# Nanobody mutants against a NifU N-terminal domain

The surface this nanobody covered had two characters. An acidic loop ran into a short strand, and beside it lay the target's C-terminal helix, with aromatic side chains, a lysine and a short tail. The target was a NIF system FeS cluster assembly NifU N-terminal domain-containing protein.

Target sequence: MGEYTDKAKDHFMNPRNVGKVDDPDGMADVSSMACGDALKLTFRVDEHERIIDAKCEVAGCVSSIASASALTEIIKGLTIEEAMNITDRHIADYLGGLPPGKTHASAMSQEALEKAIEWYKKAFSL

Starting nanobody (VHH): QVQLVESGGGLVQPGGSLRLSCAASGFTFSDSYMTWVRQAPGKGPEWIAVISNGRPRHRTDSTKGRFTISRDNAKNTLYLQMTSLKPEDTALYYCAKINSDDPNLIYRGPGTQVTVSS

Computed backbone of the complex, before any changes:
């Protein structure tokens, strides 16, 4: 915990947007069978493909919880096209960086976003 | 096993209305996202609308405002309300279940014919 920024600690202690979006437009479930980390991302868009709600359920470490919280805050208000450009570095930088050896957490969150957008496009894309 | 059976098609005059129904069985209907698709002779399939648990999303511009997708989860039934029908709406109409794991994998019924002719 001492190696984390104040922002990363806040997002761990007070995670934003915890849960499932009701009746989602995009969804993904990303997990590691070897280490037990799991992330479920759901989101909803408006008629202009702007993300109006996003929620995560996370089982994992401090960095995984903080990264998922950050992800949901970053993408709310973005269009799907804008959200496609969000990288693991954007998520880590939003938190002020992550400790050495903990960068897998932002990568896992970015993977969940990528899969949820892919699901949305396959199901609902015009 | 997934079973979808469409009904309510038929011959109708231009400007008329029809309501198509799709009876679903063999899966948890309320957990599944559903769609109506039409196919006219010599044309590719056209996705009319998709509906999640309770939110419809229209996909085909030429039917927007005239066709409404809806569902009754208590009756395991999907609907397509069609109004202001035109000769170009003549097609085989079928409902489909979208696979939650891969939305490119769909299960469809045999369809119901709609013919719009004066």

All structures and outcomes here were predicted by a model, and none was measured. Residues are numbered sequentially along each chain, not by an antibody scheme.

At the start, the binder's CDR2 reached from the target's acidic D23 and D25 to its tail, CDR3 lay against the helix, and Y33 of CDR1 touched both loop and helix. Each mutant was built from, and ranked against, the best design so far, called the baseline.

## N53R

The binder's N53, in CDR2, used its backbone to hydrogen-bond to target D23. With arginine there, the modelled interface improved greatly, and this mutant became the baseline.

R53 kept the backbone bond, rested against target D23 and formed a salt bridge with D22. Elsewhere, binder Y33 gained a hydrogen bond to target D23, and binder R59 to the backbone of target K122. A long, positive side chain probably suited this acidic loop.

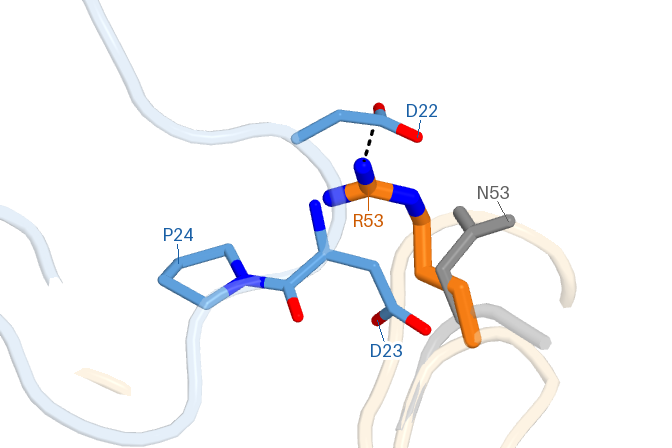
N53R beside target D22, D23 and P24, with the old side chain gray, the new one orange and target residues blue. These views use one predicted model apiece and draw its polar contacts as dashes; the discussion ignores those that don't recur across predictions.

## Y33R/R59K

In CDR1, Y33 hydrogen-bonded to target D23 and the P24 backbone while lying against W119 and F124. In CDR2, R59 bonded to the backbone of target K122 and A123 and touched L126. Exchanging them for arginine and lysine gave a far poorer predicted binder.

The mutant could not be placed on the target with confidence. Trading a ring for a charge beside aromatic residues may have been costly, as may shortening the donor at position 59, but the effects could not be separated.

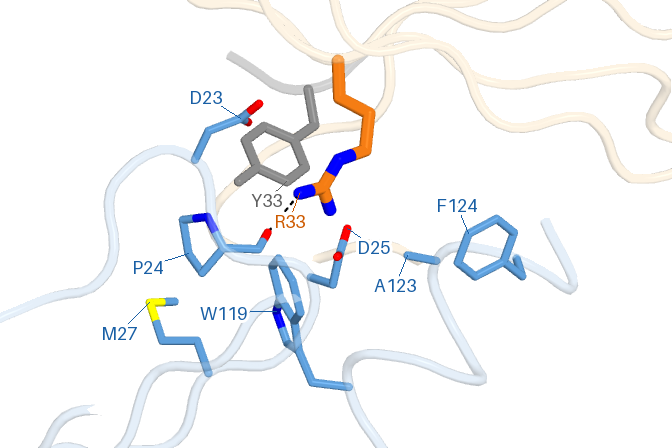
Y33R with target D23, P24, W119 and F124.

## R57W/P103F

R57 of CDR2 hydrogen-bonded to target Y120 and touched F124, while P103 of CDR3 sat against target W119, K122 and A123. Making both aromatic was predicted to be strongly deleterious.

No reliable binding arrangement emerged. Either ring might have crowded the helix, though there were no contacts to confirm it.

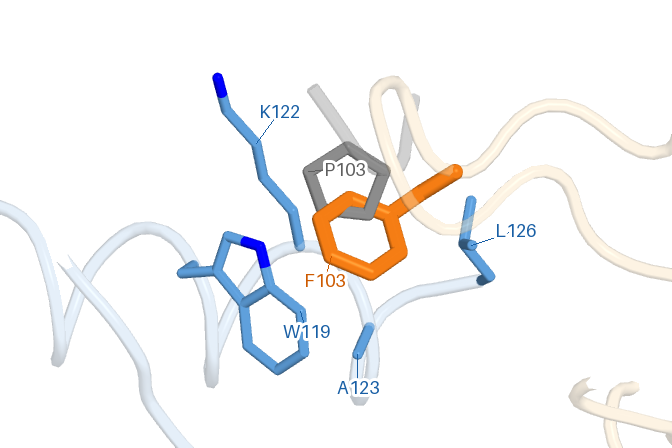
P103F with target W119, K122, A123 and L126.

## Y33K/V50I

Lysine replaced the binder's Y33, which linked the target's loop and helix, and isoleucine replaced V50, a CDR2 residue touching target F124. The modelled interface deteriorated sharply.

The complex was too uncertain to read. Lysine lacks tyrosine's flat face and isoleucine needs more room than valine, so either could have upset the fit around target F124.

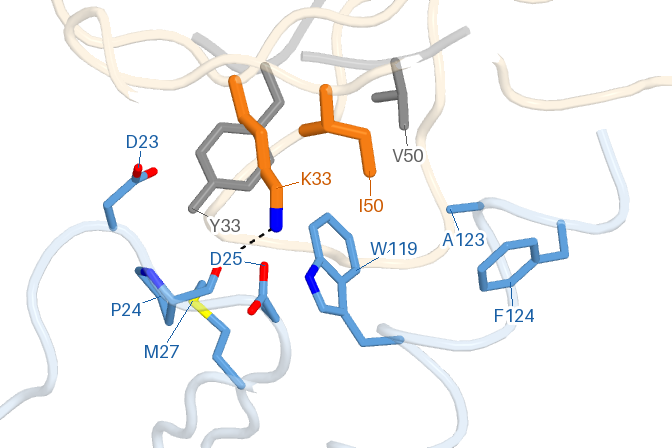
Y33K/V50I with target D23, P24, W119 and F124.

## R59W

The binder's R59, which hydrogen-bonded to the backbone of target K122 and A123 and touched L126, became tryptophan. The result was a much poorer predicted binder.

W59 lay against target A123, F124 and L126, but the backbone bonds were gone, as was the bond from binder Y33 to target D23. Carbonyls at the end of a helix often lack partners, and nonpolar contact apparently could not replace an arginine that satisfied them.

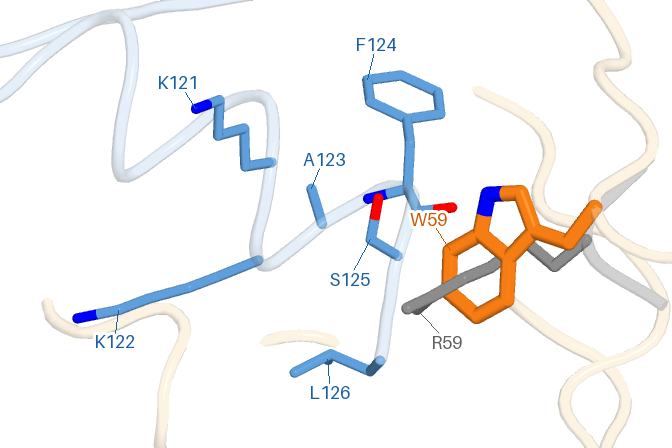
R59W alongside target residues K121 through L126.

## R59M

Methionine, flexible and uncharged, took the place of the same CDR2 arginine at the end of the target helix. This mutation was predicted to be deleterious.

M59 made no lasting contact with the target. Like tryptophan, it gave up the backbone hydrogen bonds, which suggested that the site depended on arginine's polar tip more than on side-chain size.

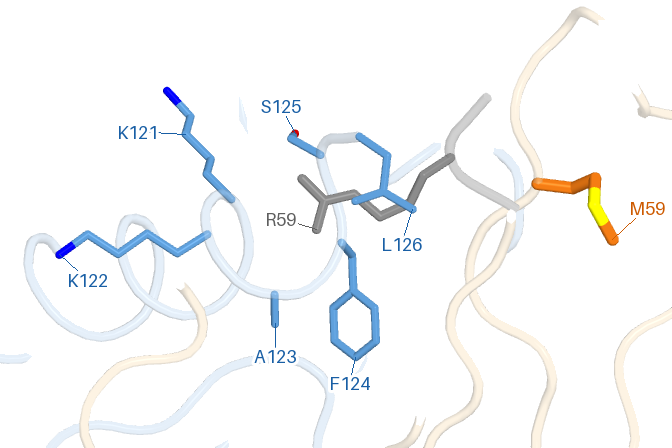
R59M alongside target residues K121 through L126.

## P103M

P103, the CDR3 proline nestled against target W119, K122 and A123, was changed to methionine. The modelled interface deteriorated severely.

M103 touched the same residues. Binder N104 lost its contact with target K122, while binder Y33 picked up target M27. These small shifts did not explain so large an effect, though proline's rigid ring may have helped to shape CDR3.

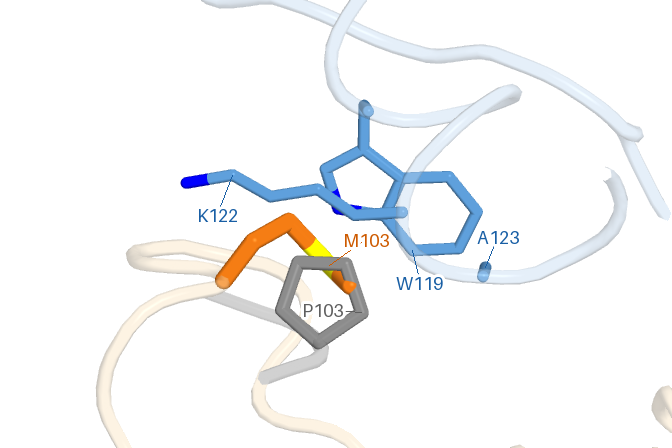
P103M with target W119, K122 and A123.

## V50F

The binder's V50 touched only target F124. Enlarging it to phenylalanine produced a far poorer predicted binder.

The model found no trustworthy placement for this mutant. Aromatic rings can stack well when there is room, but valine probably already filled the space beside target F124.

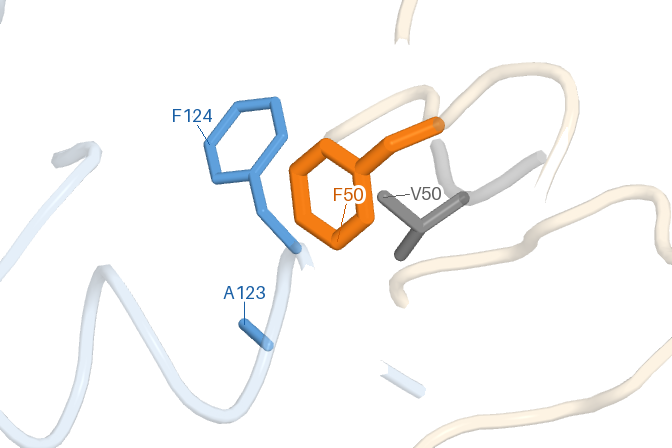
V50F with target A123 and F124.

## Y33H

Histidine put a smaller ring in place of binder Y33, which bonded to target D23 and the P24 backbone and touched W119 and F124. The change was predicted to be deleterious.

H33 retained the bond to target P24 and the aromatic contacts. It did not bond to target D23, however, and the backbone of binder G54 lost its own bond to that aspartate. Tyrosine's extra reach seemed to help engage loop and helix together.

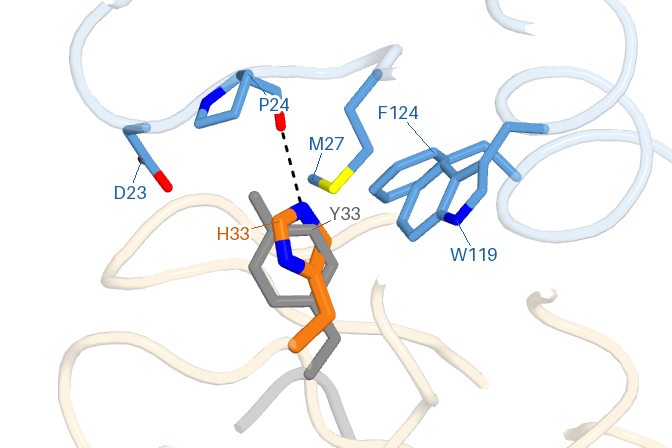
Y33H with target D23, P24, M27, W119 and F124.

## N104S

N104 in CDR3, which leaned on target K122, was shortened to serine. This made a better predicted binder, and N104S joined N53R in the baseline.

S104 still touched target K122, so the contacts offered no explanation. A smaller polar residue may simply have fitted more easily.

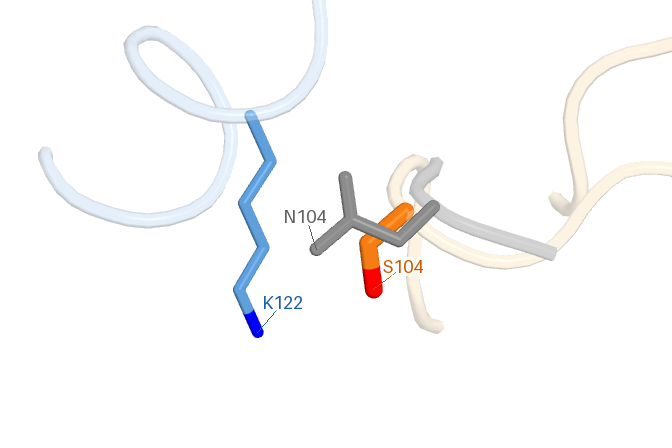
N104S next to target K122.

## S52K

S52 of CDR2 hydrogen-bonded to target D23. When it became lysine, the modelled interface deteriorated greatly.

No dependable complex was predicted. A positive charge near an aspartate can be favorable, but serine probably occupied a tight spot where a short donor fitted and a long one did not.

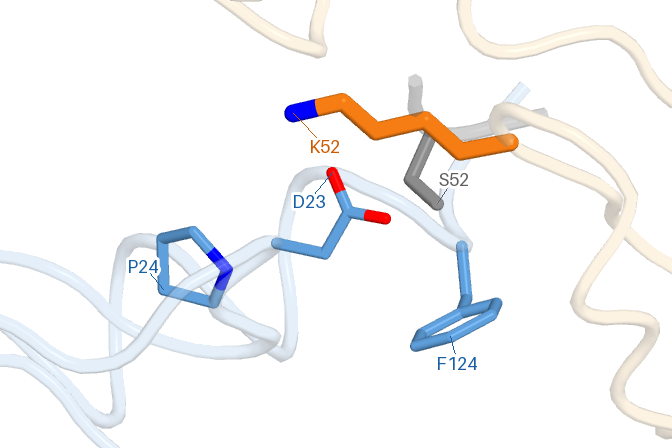
S52K with target D23, P24 and F124.

## R57K

In this baseline, binder R57 formed a salt bridge with target D25, hydrogen-bonded to Y120 and touched F124. Substituting lysine was predicted to be roughly neutral, and arginine stayed.

K57 preserved the contacts with target Y120 and F124 but not the salt bridge. That bridge therefore seemed dispensable, at least while the charge and the other contacts remained.

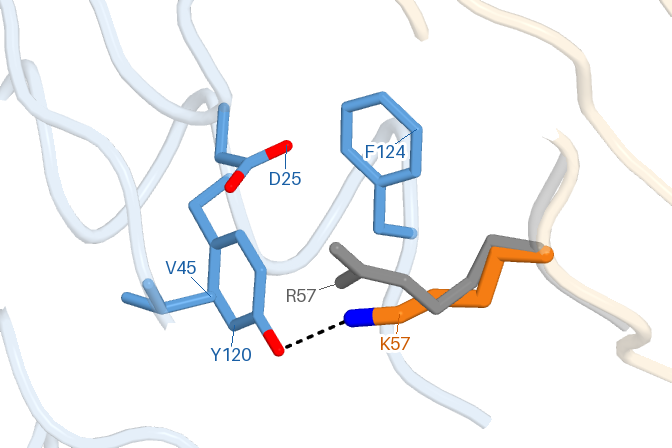
R57K with target D25, V45, Y120 and F124.

## R53V

Valine replaced the binder's R53, which by now formed salt bridges with target D22 and D23 in addition to its backbone bond. The mutant was a poorer predicted binder.

V53 still touched target D23 and bonded to it through the backbone, but the salt bridges disappeared. Both asparagine and valine kept that backbone bond yet ranked below arginine, pointing to charge pairing as the likely advantage.

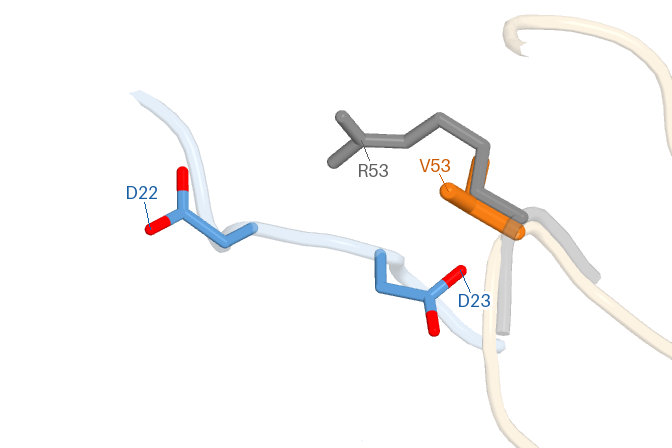
R53V beside target D22 and D23.

## D102T/P103T

Two CDR3 neighbors became threonine: D102, which formed a salt bridge with target K122, and P103, which rested on target W119, K122 and A123. Together the mutations were predicted to be highly deleterious.

T102 only grazed target K122, T103 had no persistent partner, and binder S104 lost touch with the same lysine. This stretch of CDR3 appeared to loosen from the helix, whether through the missing charge, the missing proline or both.

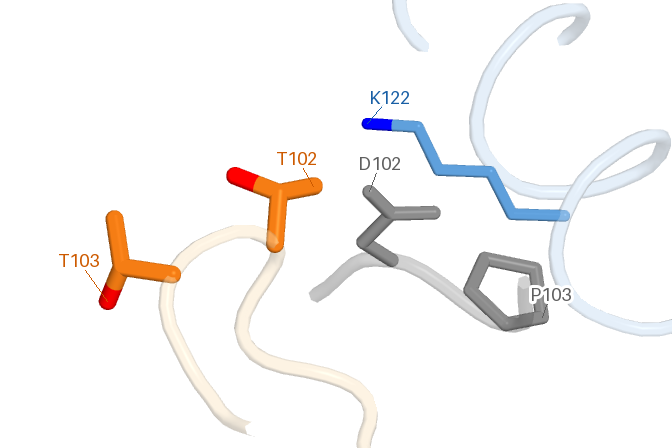
D102T/P103T near target K122, with the old binder laid onto the new pose.

## G54E/I98L

G54 in CDR2 hydrogen-bonded through its backbone to target D23, whereas I98 in CDR3 had no consistent target contact. With glutamate and leucine in their places, the modelled interface improved, and both mutations entered the baseline.

L98 now reached target A123. E54 kept the backbone bond but brought a negative charge close to target D22 and D23, which would ordinarily be unfavorable. Leucine's new contact may have outweighed that repulsion, but neither mutation was tested alone, so neither could take the credit.

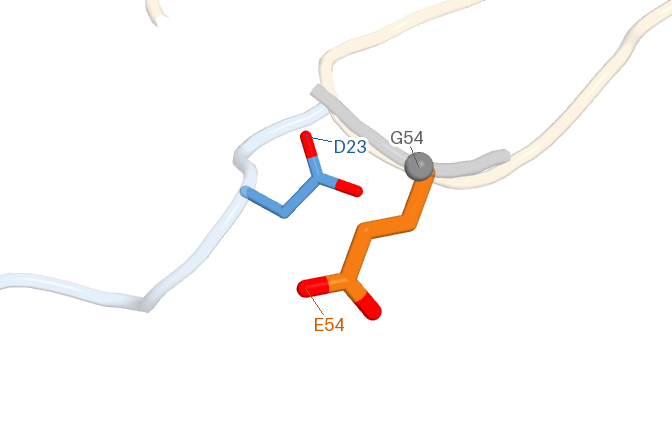
G54E next to target D23.

## Y33A

Alanine removed the ring and hydroxyl with which binder Y33 engaged target D23, P24, W119 and F124. A much poorer predicted binder resulted.

A33 made no hydrogen bonds to the target and scarcely reached its W119 and F124. Binder N99 gained a backbone bond to target W119 and binder E54 was no longer close to target D22, but binder S104 lost target K122. The rearrangement apparently could not make up for the gap left by the ring.

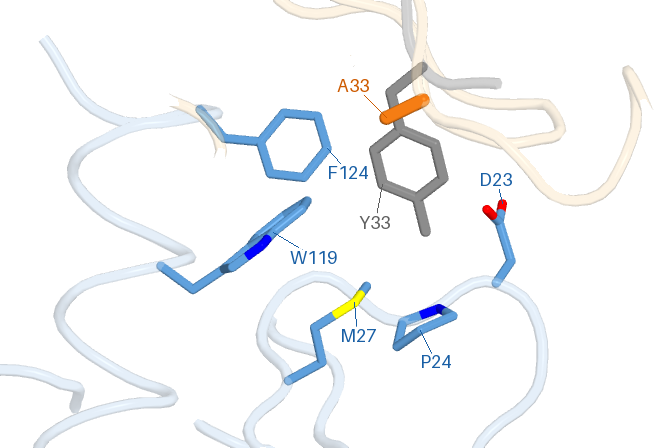
Y33A with target D23, P24, M27, W119 and F124.

## Y33G/P103H

The binder's Y33, spanning the target's loop and helix, became glycine, and its P103, against target W119, K122 and A123, became histidine. The pair was predicted to be strongly deleterious.

G33 had no stable contact. H103 kept proline's partners, added target F124 and bonded to the W119 backbone, while binder W47 and S52 reached target A123 and F124, respectively. Binder E54 no longer sat near target D22, and binder D102 and S104 both lost target K122. Earlier single mutants had fared badly at both positions, so either mutation could have been responsible.

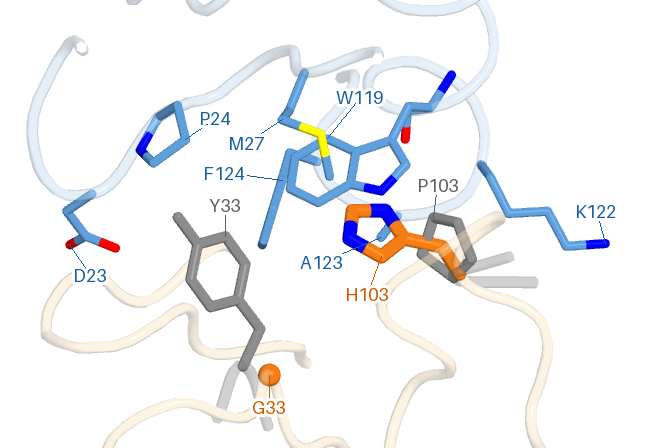
Y33G/P103H with target D23, P24, W119, K122, A123 and F124.

## N53R/G54E/I98L/N104S and what the predictions favored

The best design carried N53R/G54E/I98L/N104S. It was a far better predicted binder than the start, with a confidently modelled interface.

Final sequence: QVQLVESGGGLVQPGGSLRLSCAASGFTFSDSYMTWVRQAPGKGPEWIAVISRERPRHRTDSTKGRFTISRDNAKNTLYLQMTSLKPEDTALYYCAKLNSDDPSLIYRGPGTQVTVSS

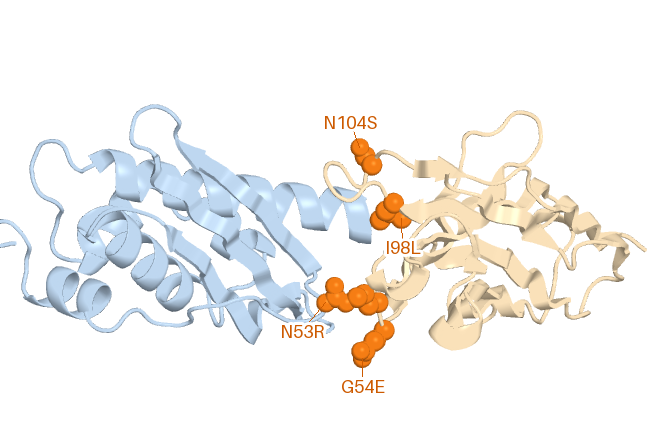
The whole final complex, with the target pale blue, the binder pale orange and the side chains of N53R/G54E/I98L/N104S as orange spheres.

At the target's acidic loop, the predictions favored arginine at binder position 53, within reach of target D22 and D23, and a small hydrogen-bonding residue at binder position 52. Charge alone was a poor guide, since lysine at 52 was strongly disfavored and glutamate at 54 was accepted, at least alongside L98.

Around target W119 and F124, they favored tyrosine at binder position 33, offering both a ring and a hydroxyl, and a compact valine at 50. Binder position 57 accepted arginine or lysine, while 59 did best with arginine bonding to the backbone at the helix end. In CDR3, the preferred arrangement had proline at 103 and a small serine at 104, with L98 touching target A123 and binder D102 pairing with target K122, although those last two were never varied alone.

The changes to avoid, by these predictions, were shrinking the binder's Y33, removing the charge of its R53 or R59, and placing bulkier side chains at its positions 50, 52 or 103.